# Side-chain substitutions in a minibinder against an SH3 domain-containing protein

The target was an SH3 domain-containing protein from Hyphomicrobiales.

Target sequence: MMKTSPLFAAALLLPLVAGEARATVFAAWQVEGVSWGDTLNVRKYPASHSQKQTAYPNGTVLQMTGRCTRGINLFDIARQPEWRQKQAVRYSWCEVWHDPRRDGGFVTGWVYGKYIAPAD

Starting binder sequence: QTLAQLLIEFQSLFSQWLKVSKSLAAAQAAGGSSEAKAQIKSDKKQLAKLRKKLLKTAKKMRKKAEKDADEEEKKQLNDQIDQTLKVTS

The predicted pose of the binder on its target:
Amino acid sequence: MMKTSPLFAAALLLPLVAGEARATVFAAWQVEGVSWGDTLNVRKYPASHSQKQTAYPNGTVLQMTGRCTRGINLFDIARQPEWRQKQAVRYSWCEVWHDPRRDGGFVTGWVYGKYIAPAD
Amino acid sequence: QTLAQLLIEFQSLFSQWLKVSKSLAAAQAAGGSSEAKAQIKSDKKQLAKLRKKLLKTAKKMRKKAEKDADEEEKKQLNDQIDQTLKVTS
Repeated sequence: MMKTSPLFAAALLLPLVAGEARATVFAAWQVEGVSWGDTLNVRKYPASHSQKQTAYPNGTVLQMTGRCTRGINLFDIARQPEWRQKQAVRYSWCEVWHDPRRDGGFVTGWVYGKYIAPAD
Repeated sequence: QTLAQLLIEFQSLFSQWLKVSKSLAAAQAAGGSSEAKAQIKSDKKQLAKLRKKLLKTAKKMRKKAEKDADEEEKKQLNDQIDQTLKVTS
């Protein structure tokens, strides 16, 4: 039936794809599950005692490199359901790109996987 | 356009590719209706279009990283590009 098909299908695909312009990152991950008013540290090395580079509150969209510790590669799990992806990284550290100096340049750092989830 | 802006664009294109890939898989599983066949054709066309944009953006990113990134950042960025292009090939 023409009422809902070609125009709306094309528009839905384009706006859904273009609408992800705000979901602008690889596999669209975010900070989730830190205590209210708290932040997730980003560290130089994947360890809890490693130098803190900065921290971000719940809801911050994360620019993932795809690399995690414990043999996890986000590219390998990208097609799994979001709950499986979240569980897969829970005990690992995952590498992110971020701009802690706010100078337009990105550097890498590590976040603990318990406090990240796919965003969508 | 900065390297950071290019990275955001590249990752957005990959996220779109993943969503369309999921749509294609669902349409293929749905079988042979005329609606499913049309969706398969449309999704394959869109995946090819997104792959072309990923390749174009990747070329810009590699060039910009050569100018602006240190050796470690450049290596990590190129590895991420390579993985994305492998997945979407």

All structures, and the effect of every mutation, were inferred from computational predictions rather than measured.

## Helix 1 at target Trp97 and Glu82

Following p.Ala4Trp, the complex showed greatly improved predicted binding. Near the start of binder helix 1, Ala4 had touched only target Phe106, whereas tryptophan also reached target Gln63, Trp97 and His98. The broad indole ring probably covered a partly aromatic surface that a methyl group had left exposed. The pose shifted as well: binder Leu3 met target Phe106, binder Ser15 met target Phe26, and binder Gln83 formed a hydrogen bond with target Asn73. This candidate became the template, the design on which the next mutation was made.

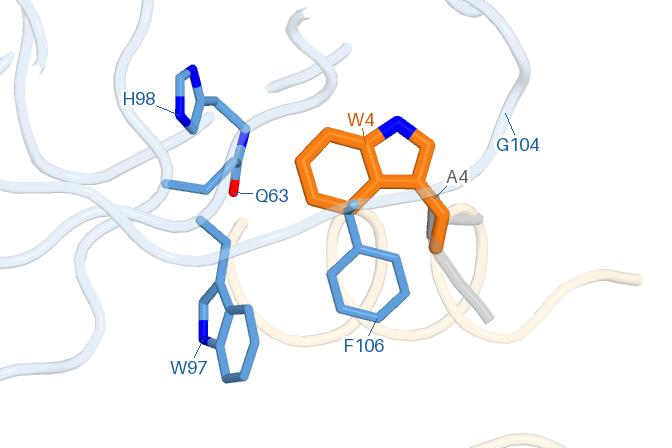
The p.Ala4Trp site, with the old side chain in gray, the new one in orange, and target residues including Gln63, Trp97, His98 and Phe106 in blue. Throughout, dashed lines are the polar contacts of just the one model drawn; some don't hold up in repeat predictions, and the text doesn't count them.

The predicted consequence of p.Lys22Arg was strengthened binding. Further along helix 1, Lys22 had only grazed target Glu82. Arginine formed a salt bridge with that residue and a hydrogen bond to the backbone of target Ala78, plausibly because its guanidinium group can donate hydrogen bonds in several directions. Binder Leu77 also gained contact with target Phe106, and Arg22 was carried forward.

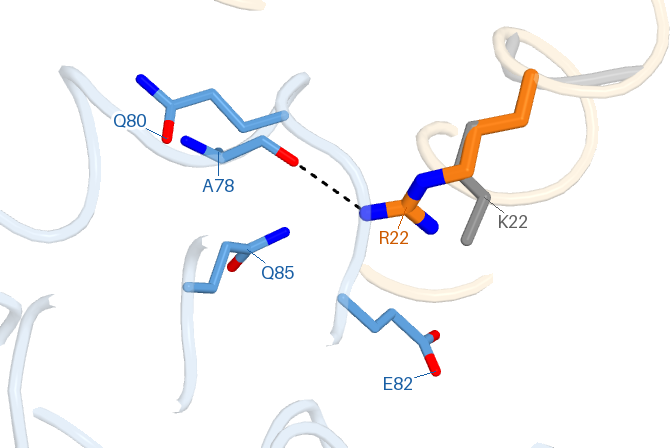
The p.Lys22Arg site with target Ala78, Gln80, Glu82 and Gln85, the old binder overlaid on the new pose.

## Polar positions on helices 3 and 1

With p.Gln80Thr on the binder, computed binding fell far below that of the template. Gln80, in helix 3, had formed hydrogen bonds to target Trp97 and the backbone of target Met64 while resting against target Thr65 and Phe75. Threonine bonded to the target's Thr65 backbone instead and lay against its Phe75 and Trp97. It was apparently too short to bridge the original partners, and new contacts from binder Thr2 and Trp4 to target Gly104 did not compensate. Gln80 was retained.

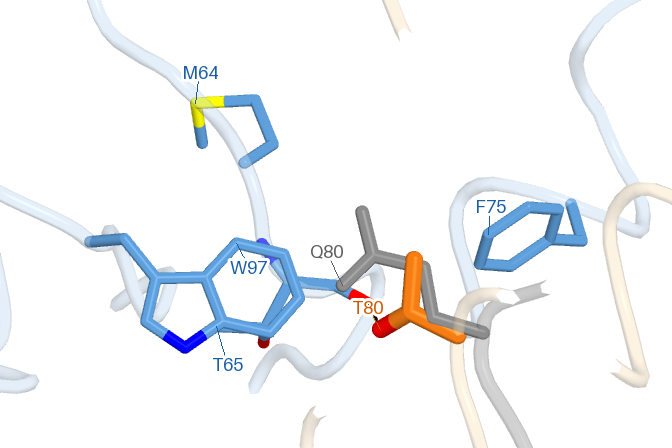
The p.Gln80Thr site with target Met64, Thr65, Phe75 and Trp97.

The next candidate carried p.Gln83Met and was predicted to bind more loosely than the template. At this helix 3 position, methionine preserved the packing against target Phe75 but lost the hydrogen bond to target Asn73. The pose moved, adding contacts between helix 1 and target Val25 and Phe26, yet the amide seemed to matter more than the extra packing. The mutation was dropped.

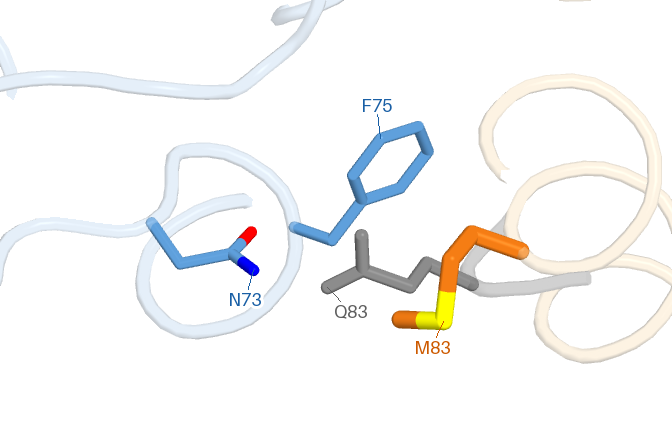
The p.Gln83Met site with target Asn73 and Phe75.

Relative to the template, p.Gln80Ile made the modelled interaction much weaker. Isoleucine lay against target Thr65, Phe75 and Trp97, but its hydrocarbon side chain could not replace the hydrogen bonds of glutamine. Binder Trp4 also lost contact with target Asp99, as did binder Leu7 with target Phe106. Both a polar and a nonpolar β-branched residue had now fared poorly, suggesting that the site needed the reach and amide of Gln80, which stayed.

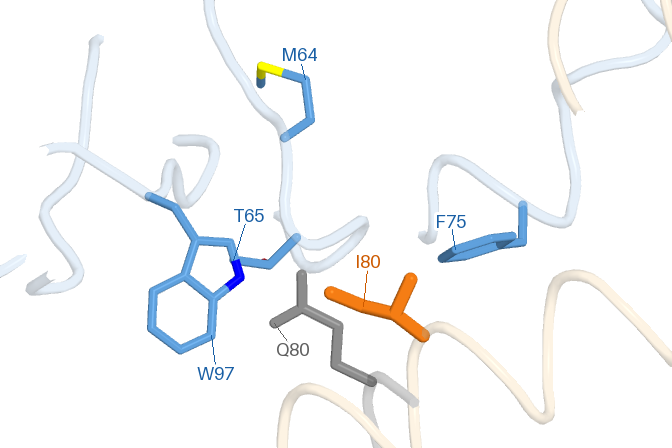
The p.Gln80Ile site with target Met64, Thr65, Phe75 and Trp97.

Against the target, p.Ser23Trp made for a worse predicted binder and was not kept. Neither residue at this helix 1 position touched the target consistently, and neighbouring binder Arg22 even gained a hydrogen bond to the backbone of target Gln80. The contacts did not explain the decline.

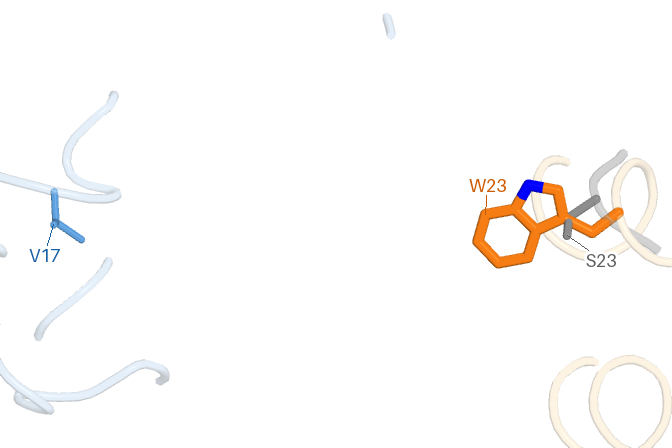
The p.Ser23Trp site with target Val17.

Following p.Gln11Asn, the complex showed improved computed binding. In helix 1, Gln11 had leaned on target Gln63 and bonded to the backbone of target Met64. Asparagine, shorter by a methylene group, exchanged these contacts for a hydrogen bond with target Gln63. The shorter amide may have suited the spacing here better, and Asn11 entered the template.

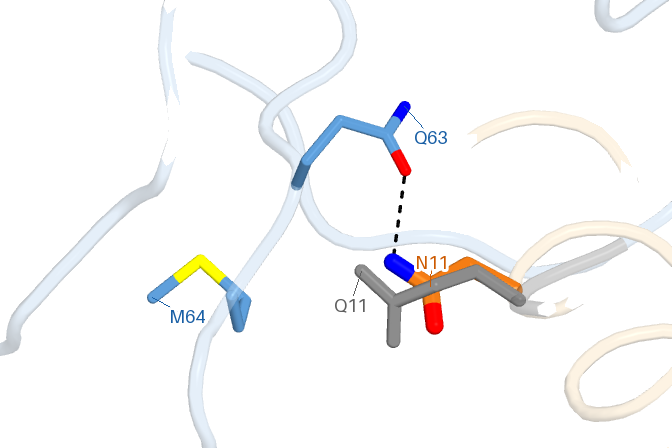
The p.Gln11Asn site with target Gln63 and Met64.

The predicted consequence of the reversion p.Arg22Lys was weakened binding. Lysine bonded to the target backbone at Ala78 and Gln80 and rested against target Arg79, but the salt bridge to target Glu82 disappeared, along with the contact between binder Ser15 and target Ala27. Since both residues are positively charged, the advantage of arginine probably lay in its reach and geometry. Arg22 remained.

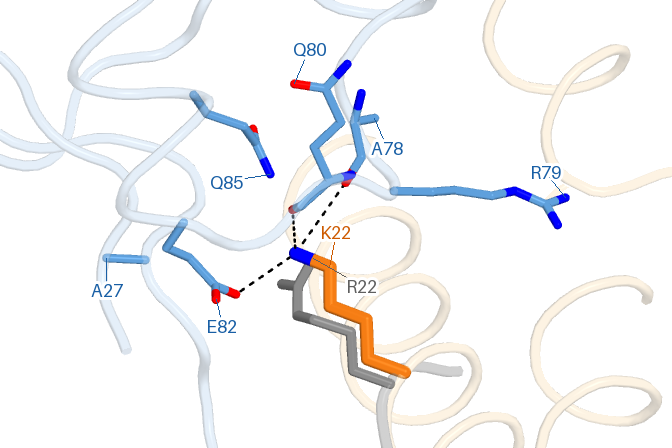
The p.Arg22Lys site with target residues including Ala78, Arg79, Gln80 and Glu82.

## Helix 2 and the first half of helix 1

With p.Gln46Tyr on the binder, predicted binding was about level with the template. Neither glutamine nor tyrosine made lasting contact with the target from this helix 2 position, so the added ring apparently found no partner. The template was unchanged.

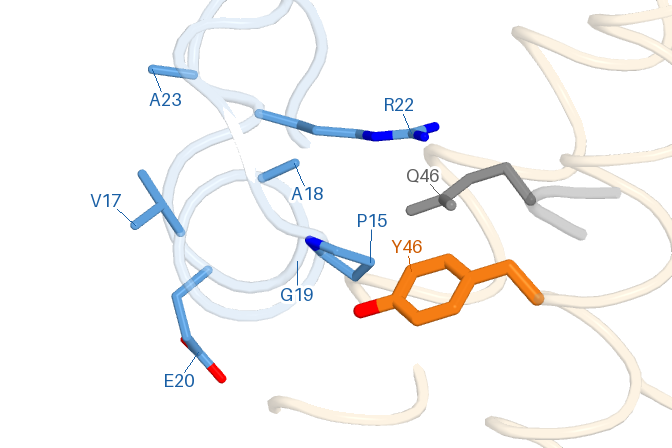
The p.Gln46Tyr site with target residues including Pro15, Val17, Glu20 and Arg22.

The candidate bearing p.Lys53Trp was expected to bind about as tightly as the template. Position 53, also in helix 2, had no persistent target contact before or after, although binder Ser15 traded target Ala27 for Ala28. Unlike at position 4, tryptophan brought no evident benefit, and it was not adopted.

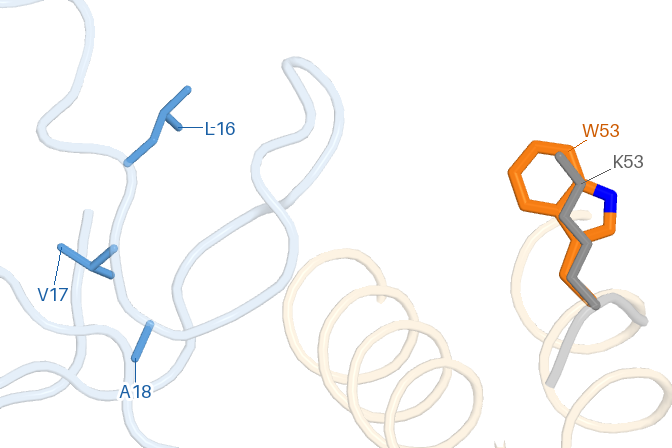
The p.Lys53Trp site with target Leu16, Val17 and Ala18.

Relative to the template, p.Leu7Ala made the predicted interaction far weaker. Leu7, one turn from Trp4 in helix 1, had nestled against target Trp97 and Phe106. With alanine the binder could not be placed reliably, so its new contacts were unknown. Shortening the side chain probably removed a central hydrophobic support for these aromatic rings, and Leu7 was retained.

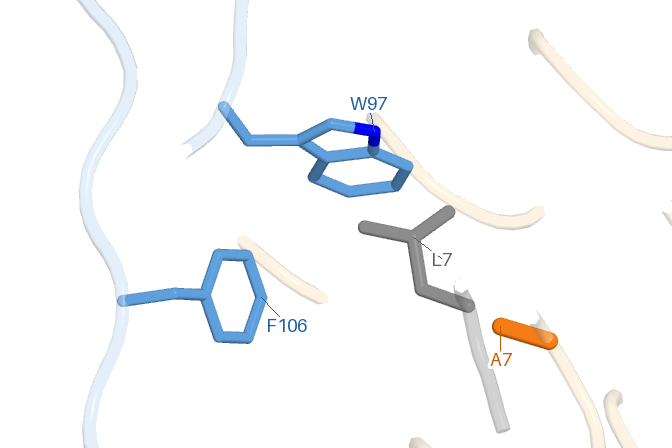
The p.Leu7Ala site with target Trp97 and Phe106.

Against the target, p.Lys49Arg made for an essentially unchanged binder in the predictions. The same exchange had helped at position 22, where an acidic partner was within reach, but in helix 2 neither residue steadily engaged the target. Lys49 stayed.

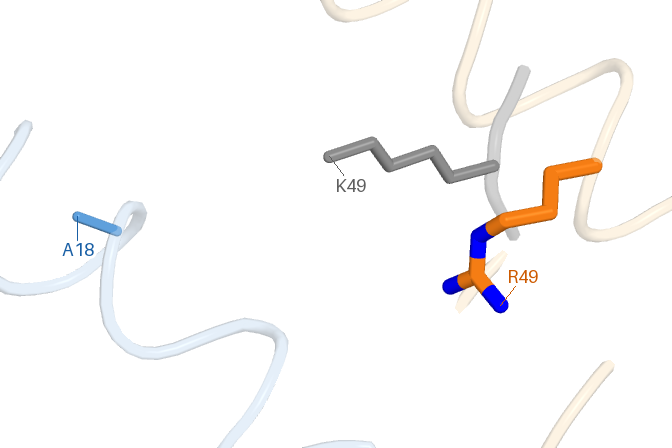
The p.Lys49Arg site with target Ala18.

Following p.Leu13Phe, the complex showed much the same modelled binding. Although position 13 lay in helix 1 beside binder Phe14, an interface residue, neither leucine nor phenylalanine held a target contact there. Consecutive helical side chains point roughly 100 degrees apart, which may account for the difference between these neighbours. The mutation was set aside.

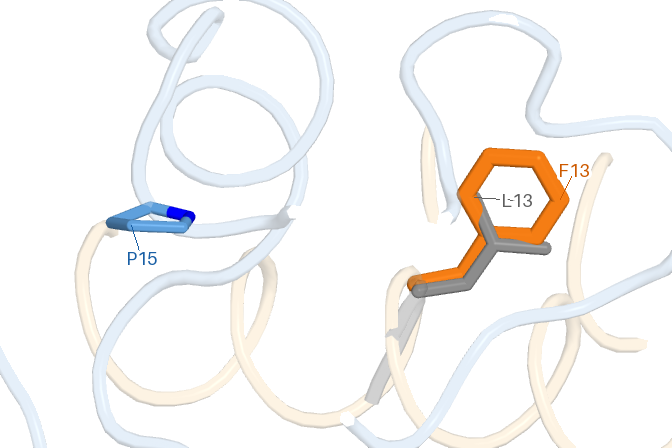
The p.Leu13Phe site with target Pro15.

The computed consequence of p.Ser42Pro was preserved binding. Neither residue at this helix 2 position had a regular partner on the target. Proline often disrupts helices, so this tolerance did not establish that the binder's stability was unaffected. The template kept Ser42.

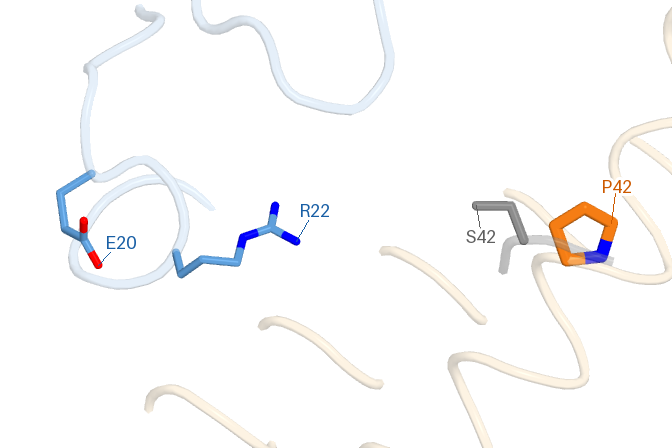
The p.Ser42Pro site with target Glu20 and Arg22.

## The target surfaces at Phe106 and Phe26

With p.Glu73Lys on the binder, predicted binding rose above that of the template. Glu73, in helix 3, had merely brushed target Trp97 and Phe106. In a shifted pose, lysine lay against both and formed a hydrogen bond to the backbone of target Phe106. Its long aliphatic stem probably suited the rings, while its amine could donate to a backbone carbonyl as a carboxylate could not. Lys73 was carried forward.

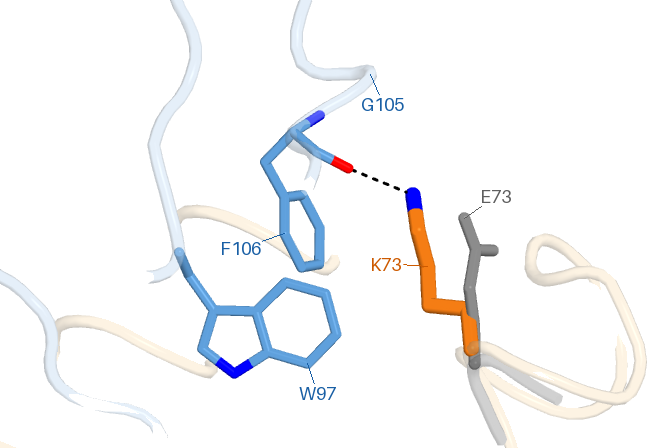
The p.Glu73Lys site with target Trp97, Gly105 and Phe106.

When the reversion p.Trp4Ala was evaluated, the candidate was predicted to bind more loosely than the new template. Alanine kept the contact with target Phe106 but gave up those with target Gln63, Trp97, His98 and Asp99. This supported the inference that broad coverage by the indole mattered even after the intervening mutations, and Trp4 remained.

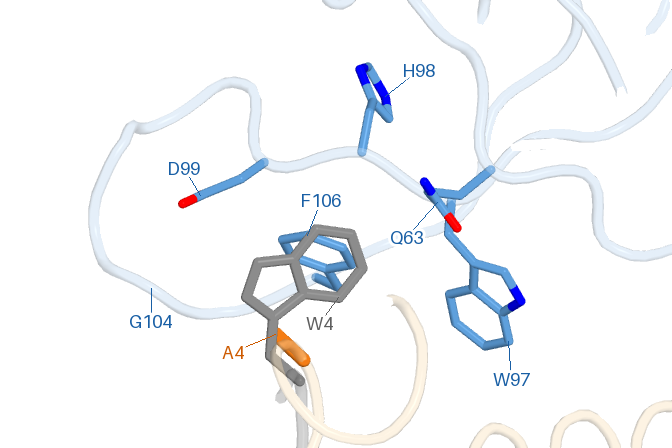
The p.Trp4Ala site with target residues including Gln63, Trp97, His98, Asp99 and Phe106.

Relative to the template, p.Lys19Val made the modelled interaction neither appreciably stronger nor weaker. Lys19, in helix 1, had made only marginal contact with target Asp120, whereas valine settled against target Phe26 and Ala27 as the pose shifted. The new hydrophobic contacts gave no net advantage, and the mutation was not adopted.

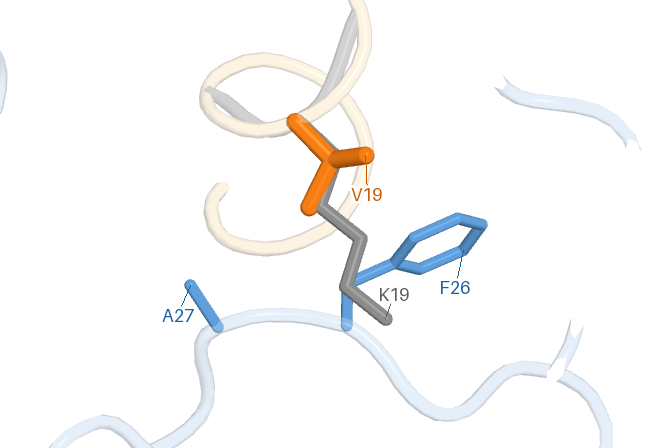
The p.Lys19Val site with target Phe26 and Ala27, the old binder overlaid on the new pose.

## The interface as a whole

The best design combined p.Ala4Trp, p.Gln11Asn, p.Lys22Arg and p.Glu73Lys. It was predicted to bind far better than the starting design, and its interface was modelled with confidence.

Final binder sequence: QTLWQLLIEFNSLFSQWLKVSRSLAAAQAAGGSSEAKAQIKSDKKQLAKLRKKLLKTAKKMRKKAEKDADEEKKKQLNDQIDQTLKVTS

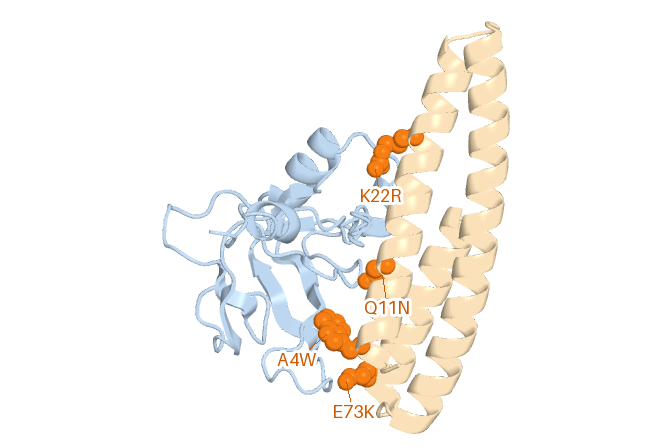
The whole final complex, with the target in pale blue, the binder in pale orange, and side chains that differ from the start as orange spheres.

The predictions favored an interface carried by binder helices 1 and 3. The surface around target Trp97 and Phe106 was best served by a large aromatic residue at binder position 4, leucine at 7 and lysine rather than glutamate at 73, with binder Leu3, Gln76 and Leu77 alongside. Binder Phe14, Trp17, Leu18 and Val87 covered the region of target Phe75, Ala78 and Arg79, although these binder positions were not varied.

Among the binder's polar positions, the predictions favored asparagine at 11 for target Gln63, glutamine at 80 for target Trp97 and the Met64 backbone, and glutamine at 83 for target Asn73. Arginine was preferred at 22, where it bonded to the backbone of target Ala78; its earlier salt bridge to target Glu82 was not evident in the final model. The changes to avoid were alanine at 4 or 7, loss of the amide at 80 or 83, lysine at 22 and, for unexplained reasons, tryptophan at 23. The substitutions tried at 13, at 19 and in helix 2 offered no predicted gain.